# Side-chain changes in a minibinder against a mycobacterial STAS domain protein

The target was a STAS domain-containing protein from Mycobacteriaceae, and the sequence used may represent one domain of it.

Target sequence: MTPVGTRRLYRPDPTSVGVHEQWGAASAEARRSQDTLVVFVRGEVDAANCGRLADYLERHAAIAENFVVDTSAVDFFAASALAVLHRVDSCCTRGGMTWRLVAGHAVGRVMRLCGTEDLPQAENLEAALHQADSPPVSVVG

Starting design, a helical minibinder of 76 residues: PSERERIRAIIYKLIGLEIERYVRRYAKRRGEPEEVVRRKMQKLLKKIKKKFDDLSESGNFIPAFELFAESMEEFQ

The predicted pose of the binder on its target:
Amino acid sequence: MTPVGTRRLYRPDPTSVGVHEQWGAASAEARRSQDTLVVFVRGEVDAANCGRLADYLERHAAIAENFVVDTSAVDFFAASALAVLHRVDSCCTRGGMTWRLVAGHAVGRVMRLCGTEDLPQAENLEAALHQADSPPVSVVG
Amino acid sequence: PSERERIRAIIYKLIGLEIERYVRRYAKRRGEPEEVVRRKMQKLLKKIKKKFDDLSESGNFIPAFELFAESMEEFQ
Repeated sequence: MTPVGTRRLYRPDPTSVGVHEQWGAASAEARRSQDTLVVFVRGEVDAANCGRLADYLERHAAIAENFVVDTSAVDFFAASALAVLHRVDSCCTRGGMTWRLVAGHAVGRVMRLCGTEDLPQAENLEAALHQADSPPVSVVG
Repeated sequence: PSERERIRAIIYKLIGLEIERYVRRYAKRRGEPEEVVRRKMQKLLKKIKKKFDDLSESGNFIPAFELFAESMEEFQ
């Protein structure tokens, strides 16, 4: 039972799910594919806007059973923005949620250069969605 | 140099490139000379450099990246 005054912990307004948000040169929006929530990130992610992106991703991960972050349309990804991906991974790990990263060219390059490829990745969106349809660990268990 | 030292050098170089990219965009947006913006940015970076280096001493840069991102939000 939640305390009196019920807190809004990880219960975003359904009308805000998938809402396009723009933070400088970066943007994101989300769409559902069956039981999977996919966030599409676009543009240039840097230190000045990555905190806003992290907040967006956490809000959507909190309501997803299966979560995918697709960065295929990211044209620039700062090394400092790697913190965003690790923040999402921590959030999902603590919540027992599965997630997949479709790194794209810019994000993948930074991850390789910085030696931080230990995040759960899929080669493309199709692969990420197939993994979500048949997860290796039962979410129902 | 060790692999850890090589990765660290790459990260600092990448941070430097990110800073130069931001200086150009900020200067254009504000109509200020890039040199003026660069000096303002260097002042900010001096204030956080020790903490950034301390937070990344282990080779895990994630906390240092968080500090940098937080500092840059104020520079917008």

The site on the target ran from a loop bearing acidic Glu44 and Asp46 and small Ala47 and Ala48, across the stretch from Phe76 to His86, to hydrophobic Leu113 and Cys114. The binder faced it with helices 1 and 3. All structures and binding outcomes here were computed, and none was measured.

## Design 1: R21W

Binder Arg21, on helix 1, formed a salt bridge with target Glu44 and rested against Phe76. As a result of R21W, predicted affinity was lost, and the starting design remained the running best.

Tryptophan lay against target Glu44, Asp46 and Phe76 but could not form a salt bridge, which probably mattered beside two acidic residues. Binder Ile7 and Tyr22 also lost their packing, and Glu18 its hydrogen bond to the target backbone.

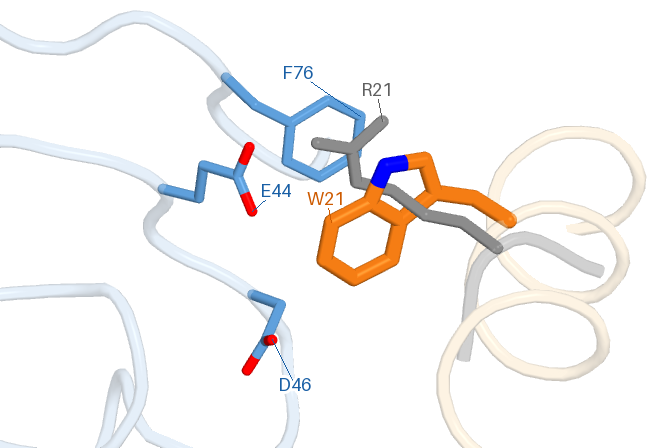
R21W is shown with the old side chain in gray, the new one in orange, and target Glu44, Asp46 and Phe76 in blue. Dashes in these pictures mark polar contacts in a single prediction; the discussion ignores those that don't recur across predictions.

## Design 2: L14F, F68A and E73K

Binder Leu14, on helix 1, touched target Ala79 and Leu113. On helix 3, Phe68 covered target Ala47 and Ser80, while Glu73 grazed Ala48, Gly51 and Arg52. The computed verdict on the three changes was a large loss, and they were dropped.

The binder could not be placed reliably. Removing the Phe68 ring may have cost packing, but its share could not be separated from the others.

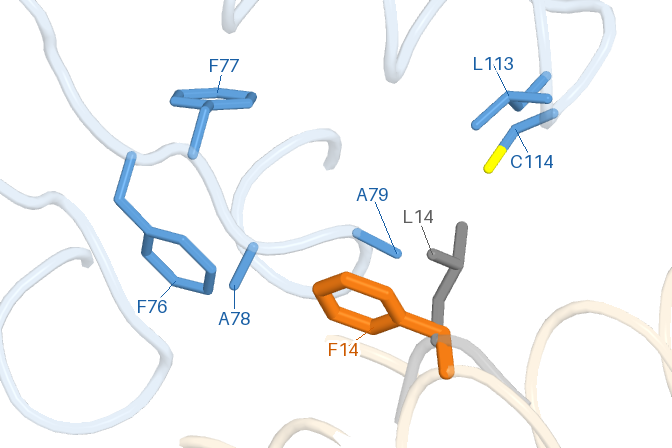
L14F is overlaid on the earlier design's pose, near target Phe76, Ala79, Leu113 and Cys114.

## Design 3: E18D, S58R and S71P

Binder Glu18, on helix 1, lay against target Ala78 and hydrogen-bonded to Ser80 and the backbone of Ala47. Binder Ser58, in a loop, and Ser71, on helix 3, had no consistent partner. With these changes, predicted binding came out far weaker than for the running best, which stayed in place.

No dependable complex emerged. Aspartate may have been too short to reach the hydrogen-bond partners, and proline could have disrupted helix 3.

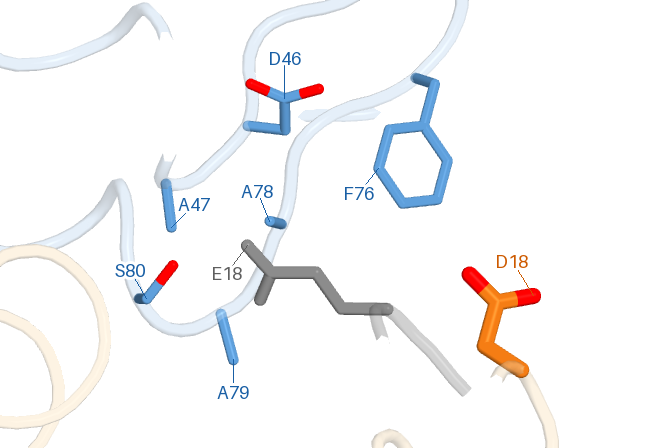
E18D is overlaid on the earlier design's pose, near target Ala47, Ala78 and Ser80.

## Design 4: E3R

Binder Glu3, early in helix 1, made no lasting contact with the target. As a result of E3R, predicted affinity was gained, and this design became the running best.

Arg3 only brushed target Gly115, while binder Arg21 added a salt bridge to target Asp46. A more positive binder may have suited the acidic loop, but the faint local contact did little to explain the gain.

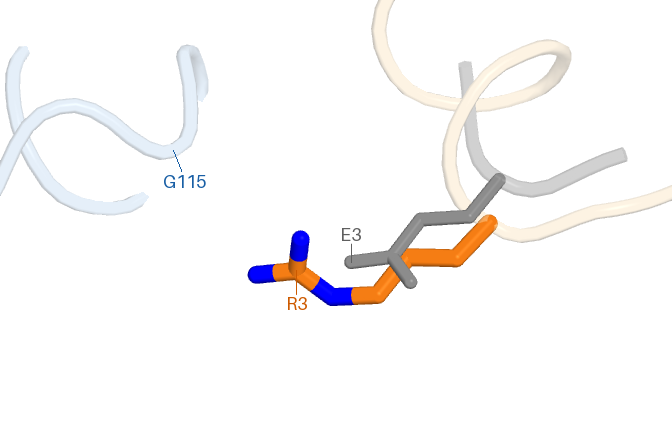
E3R is shown with target Gly115.

## Design 5: E18L

In the running best, binder Glu18 touched target Ala78 and hydrogen-bonded to Ser80, including its backbone. For E18L, the computed verdict was a large loss, so glutamate stayed.

The binder's position became uncertain. Leucine has similar bulk, but its side chain cannot form hydrogen bonds, suggesting that the carboxylate anchored helix 1.

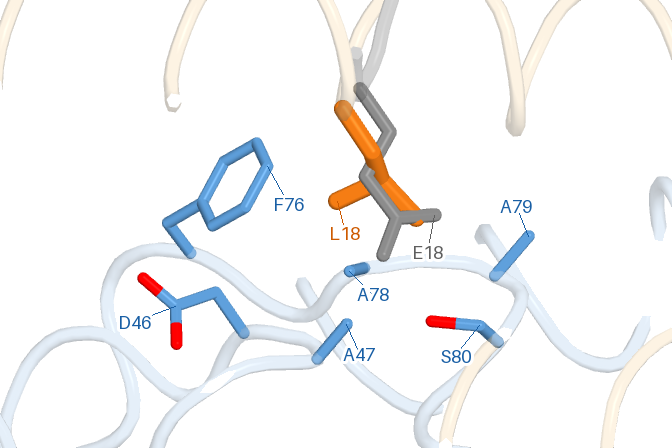
E18L is superimposed on the earlier design's pose, beside target Ala47, Ala78 and Ser80.

## Design 6: I7V, I62V and A69K

Binder Ile7, on helix 1, met target Cys114. On helix 3, Ile62 nestled against target Leu82, Ala83 and His86, and Ala69 skimmed Ala47 and Cys50. With the three changes, modelled binding came out far weaker than for the running best, and none was kept.

There was no trustworthy arrangement to inspect. Each valine removed a carbon from a hydrophobic contact, while lysine put a long, charged chain close to the target; any of these could have contributed.

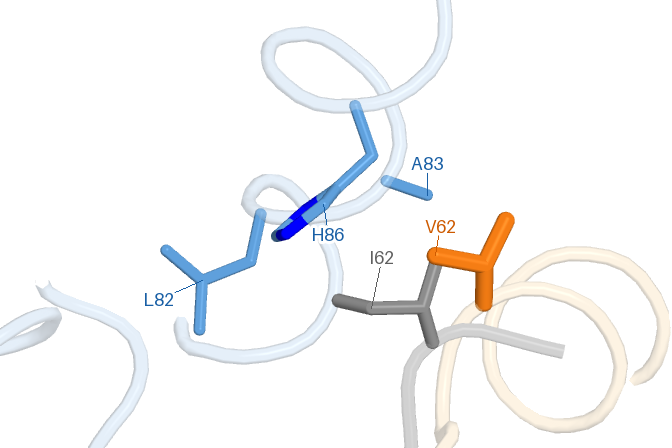
I62V is shown with target Leu82, Ala83 and His86.

## Design 7: Y22L

Binder Tyr22, on helix 1, leaned on target Ala48. Y22L brought a gain in predicted affinity and joined E3R in the running best.

Leucine kept the Ala48 contact, and binder Tyr26 now shared it. Relative to the previous running best, target Asp46 also gained packing from binder Glu18 and a salt bridge from Arg25. The smaller side chain may have let the helix settle more snugly against the loop.

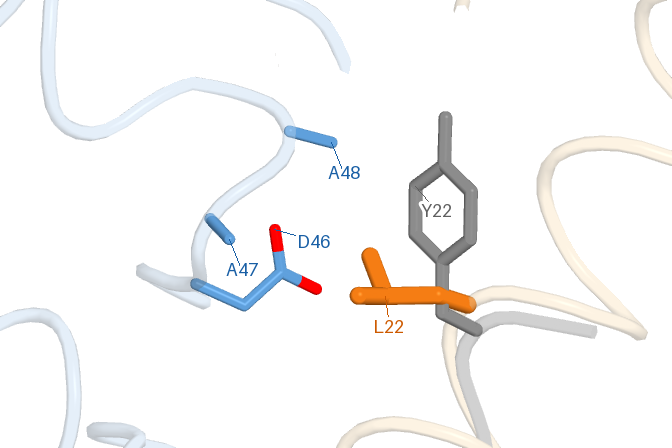
Y22L is shown with target Asp46, Ala47 and Ala48.

## Design 8: I15E, I62V and A69I

Binder Ile15, on helix 1, grazed target Ser80. Binder Ile62 sat against target Leu82, Ala83 and His86, and binder Ala69 lightly met Ala47 and Cys50. The predicted verdict was a large loss, and the set was discarded.

The complex could not be modelled with confidence. A poorly accommodated charge at position 15, thinner packing at 62 and crowding at 69 were all plausible causes.

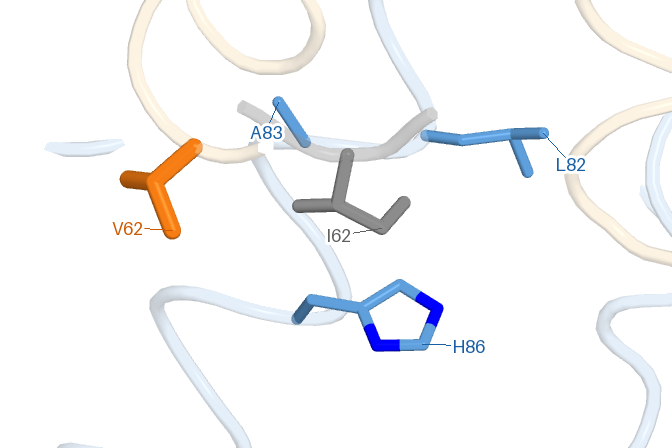
I62V is overlaid on the earlier design's pose, beside target Leu82, Ala83 and His86.

## Design 9: E18L with Leu22 in place

Binder Glu18 now touched target Asp46 and Ala78 and hydrogen-bonded to Ser80 and the Ala47 backbone. With E18L, predicted binding came out far weaker than for the running best, and glutamate was again retained.

As before, no reliable placement was found. The packing that came with Y22L apparently could not compensate for the missing hydrogen bonds.

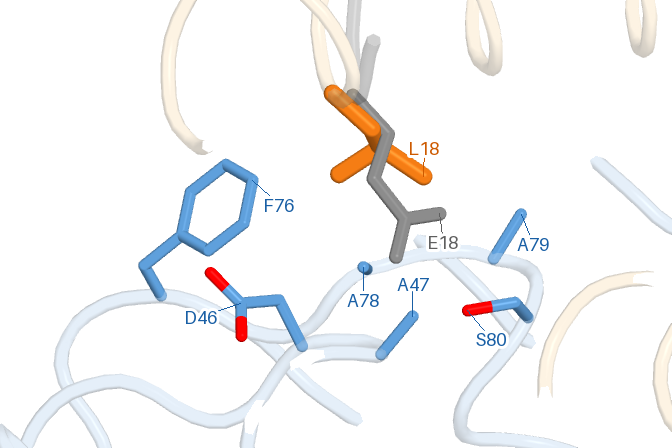
E18L is laid onto the earlier design's pose, near target Asp46, Ala47, Ala78 and Ser80.

## Design 10: I10T, R25K and E66R

On binder helix 1, Ile10 touched target Leu113, and Arg25 formed salt bridges with Glu44 and Asp46. Binder Glu66, on helix 3, just reached target Ala83. As a result of these changes, predicted affinity was gained, and all three entered the running best.

Thr10 still met Leu113, Lys25 kept only the Asp46 bridge, and Arg66 brushed target Ala83 and Arg87. Binder Phe65 gained contact with target Cys114, while binder Glu18 lost its packing against Asp46. These mixed shifts did not clearly explain the gain, and no single change could be credited.

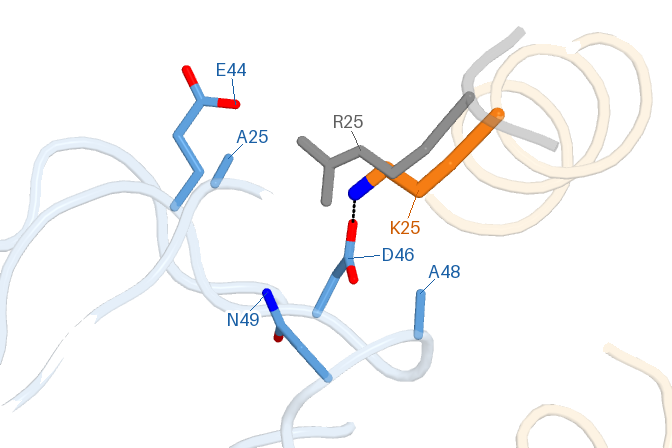
R25K is shown with target Glu44, Asp46, Ala48 and Asn49.

## Design 11: F65S

Binder Phe65, on helix 3, spanned target Ala79, Ser80, Leu82 and Cys114. The computed verdict on F65S was a large loss, and phenylalanine stayed.

Serine reached only Ser80. The small, polar side chain probably left bare the largely hydrophobic surface that the ring had covered.

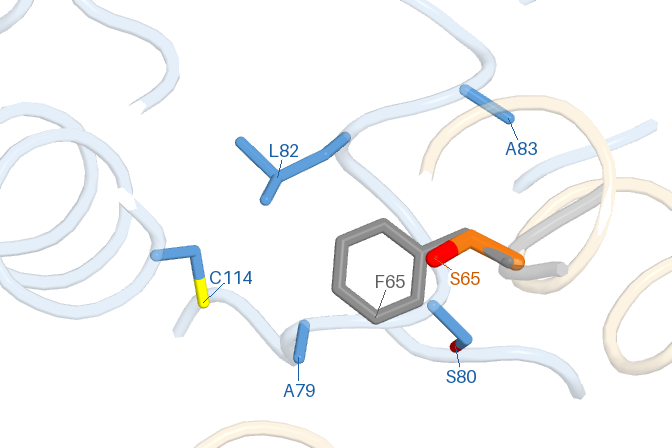
F65S is shown with target Ala79, Ser80, Leu82 and Cys114.

## Design 12: E73F

Binder Glu73 made only glancing contact with target Ala47 and Gly51. With E73F, predicted binding came out about equal to the running best, and the change was not carried forward.

The ring lay against target Arg52, and binder Ala69 packed against target Ala47, but binder Leu22 lost its contact with Ala48. These differences may have cancelled out.

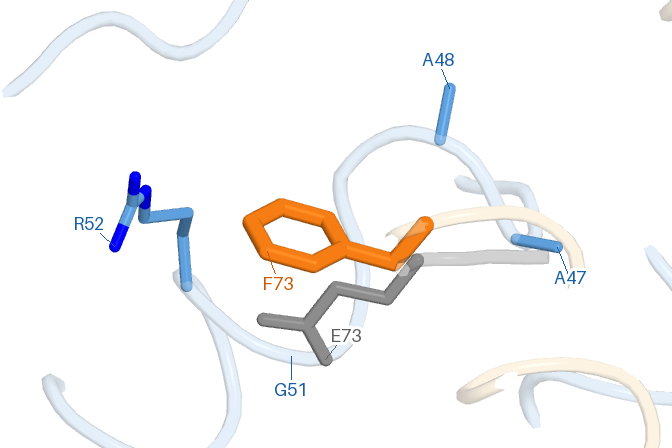
E73F is shown with target Ala47, Ala48, Gly51 and Arg52.

## Design 13: A69R

Binder Ala69 lightly touched target Ala47, Cys50 and Ser80. As a result of A69R, predicted affinity fell sharply, and alanine was kept.

The binder had no well-defined position. There was probably too little room for arginine, a reading consistent with the losses when lysine or isoleucine occupied this position alongside other changes.

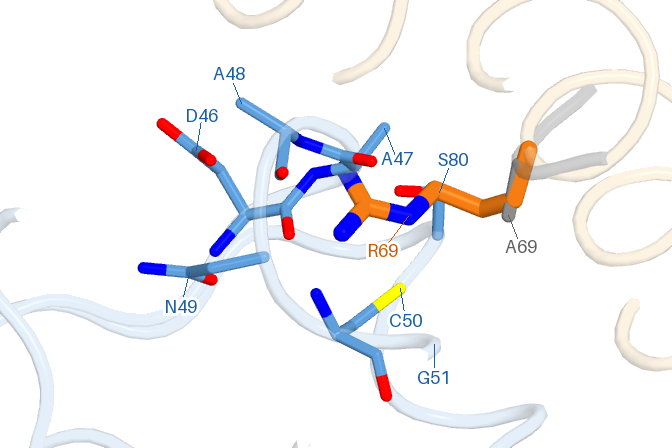
A69R is overlaid on the earlier design's pose, near target Ala47, Cys50 and Ser80.

## Design 14: I15L, F65V and F68T

Binder Ile15 skimmed target Ser80. Binder Phe65 covered target Ala79, Ser80, Leu82 and Cys114, and its neighbor Phe68 covered Ala47 and Ser80. The predicted verdict was a loss, leaving the running best unchanged.

Val65 retained only Ser80, Thr68 had no consistent contact, and binder Leu22 lost target Ala48. However, Leu15 now packed against target Ala79 and Ser80, binder Arg66 against Ala83, and binder Ala69 against Ser80. This packing may have partly offset the removal of both rings.

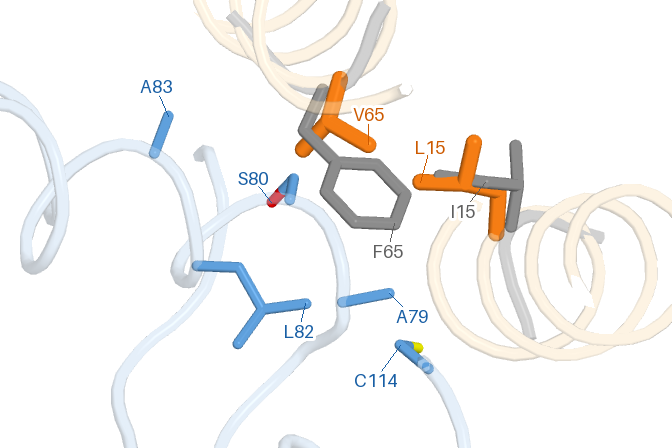
F65V and I15L are shown with target Ala79, Ser80, Leu82, Ala83 and Cys114.

## Design 15: I15H, R21V and I62T

Binder Ile15 grazed target Ser80, binder Arg21 bridged to Glu44 and Asp46 while touching Phe76, and binder Ile62 met Leu82, Ala83 and His86. With these changes, modelled binding came out far weaker than for the running best, and they were dropped.

No credible complex was obtained. Valine could not supply the salt bridges, and two hydrophobic side chains became polar, so the loss may have had several causes.

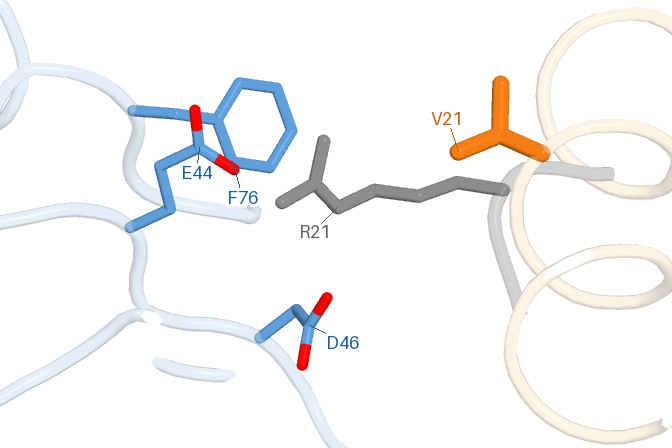
R21V is superimposed on the earlier design's pose, beside target Glu44, Asp46 and Phe76.

## Design 16: L14F

Binder Leu14 rested against target Ala79 and Leu113. As a result of L14F, predicted affinity was neither clearly gained nor lost, so leucine stayed.

Phenylalanine kept both contacts and added target Cys114, while binder Ile62 reached target Thr116. The position seemed to accept a larger hydrophobic group without benefiting. This pointed toward F68A or E73K as the trouble in design 2, although the surrounding sequence differed.

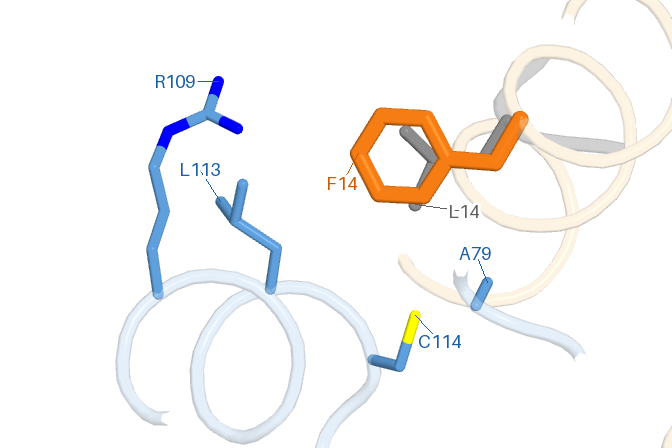
L14F is shown with target Ala79, Arg109, Leu113 and Cys114.

## The final design: E3R, I10T, Y22L, R25K and E66R

Design 10 was the best overall. It was predicted to bind far better than the starting design, and its interface was modelled with confidence.

Final sequence: PSRRERIRATIYKLIGLEIERLVRKYAKRRGEPEEVVRRKMQKLLKKIKKKFDDLSESGNFIPAFRLFAESMEEFQ

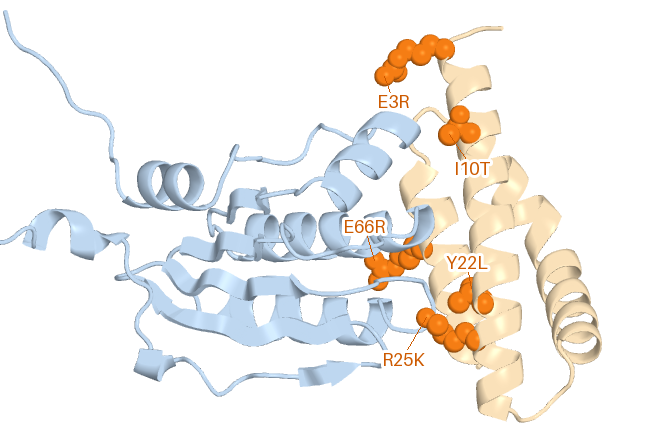
The whole final complex is shown with the target in pale blue, the binder in pale orange, and side chains that differ from the start as orange spheres.

## What the target wanted from a binder

On helix 1, the predictions favored glutamate at position 18, hydrogen-bonded to target Ser80 and the Ala47 backbone. They also favored positive charge facing the acidic loop, where binder Arg21 paired with Glu44 and Asp46, and binder Lys25 with Asp46. Leucine did better than tyrosine at position 22, and arginine better than glutamate at 3. Binder Ile7, Thr10, Ile11 and Leu14 covered target Leu113 and Cys114, with phenylalanine tolerated at 14.

On helix 3, the predictions favored a large hydrophobic ring at position 65 and a small residue at 69. Binder Ile62 and Phe68 also appeared worth keeping, although they were changed only in combinations. Likewise, Thr10, Lys25 and Arg66 were supported only as a set.

The changes most clearly disfavored in the predictions were removing the carboxylate at binder position 18, trading the charge at 21 for aromatic bulk, shrinking 65 and enlarging 69. Extra contacts from phenylalanine at 14 or 73 brought no predicted benefit.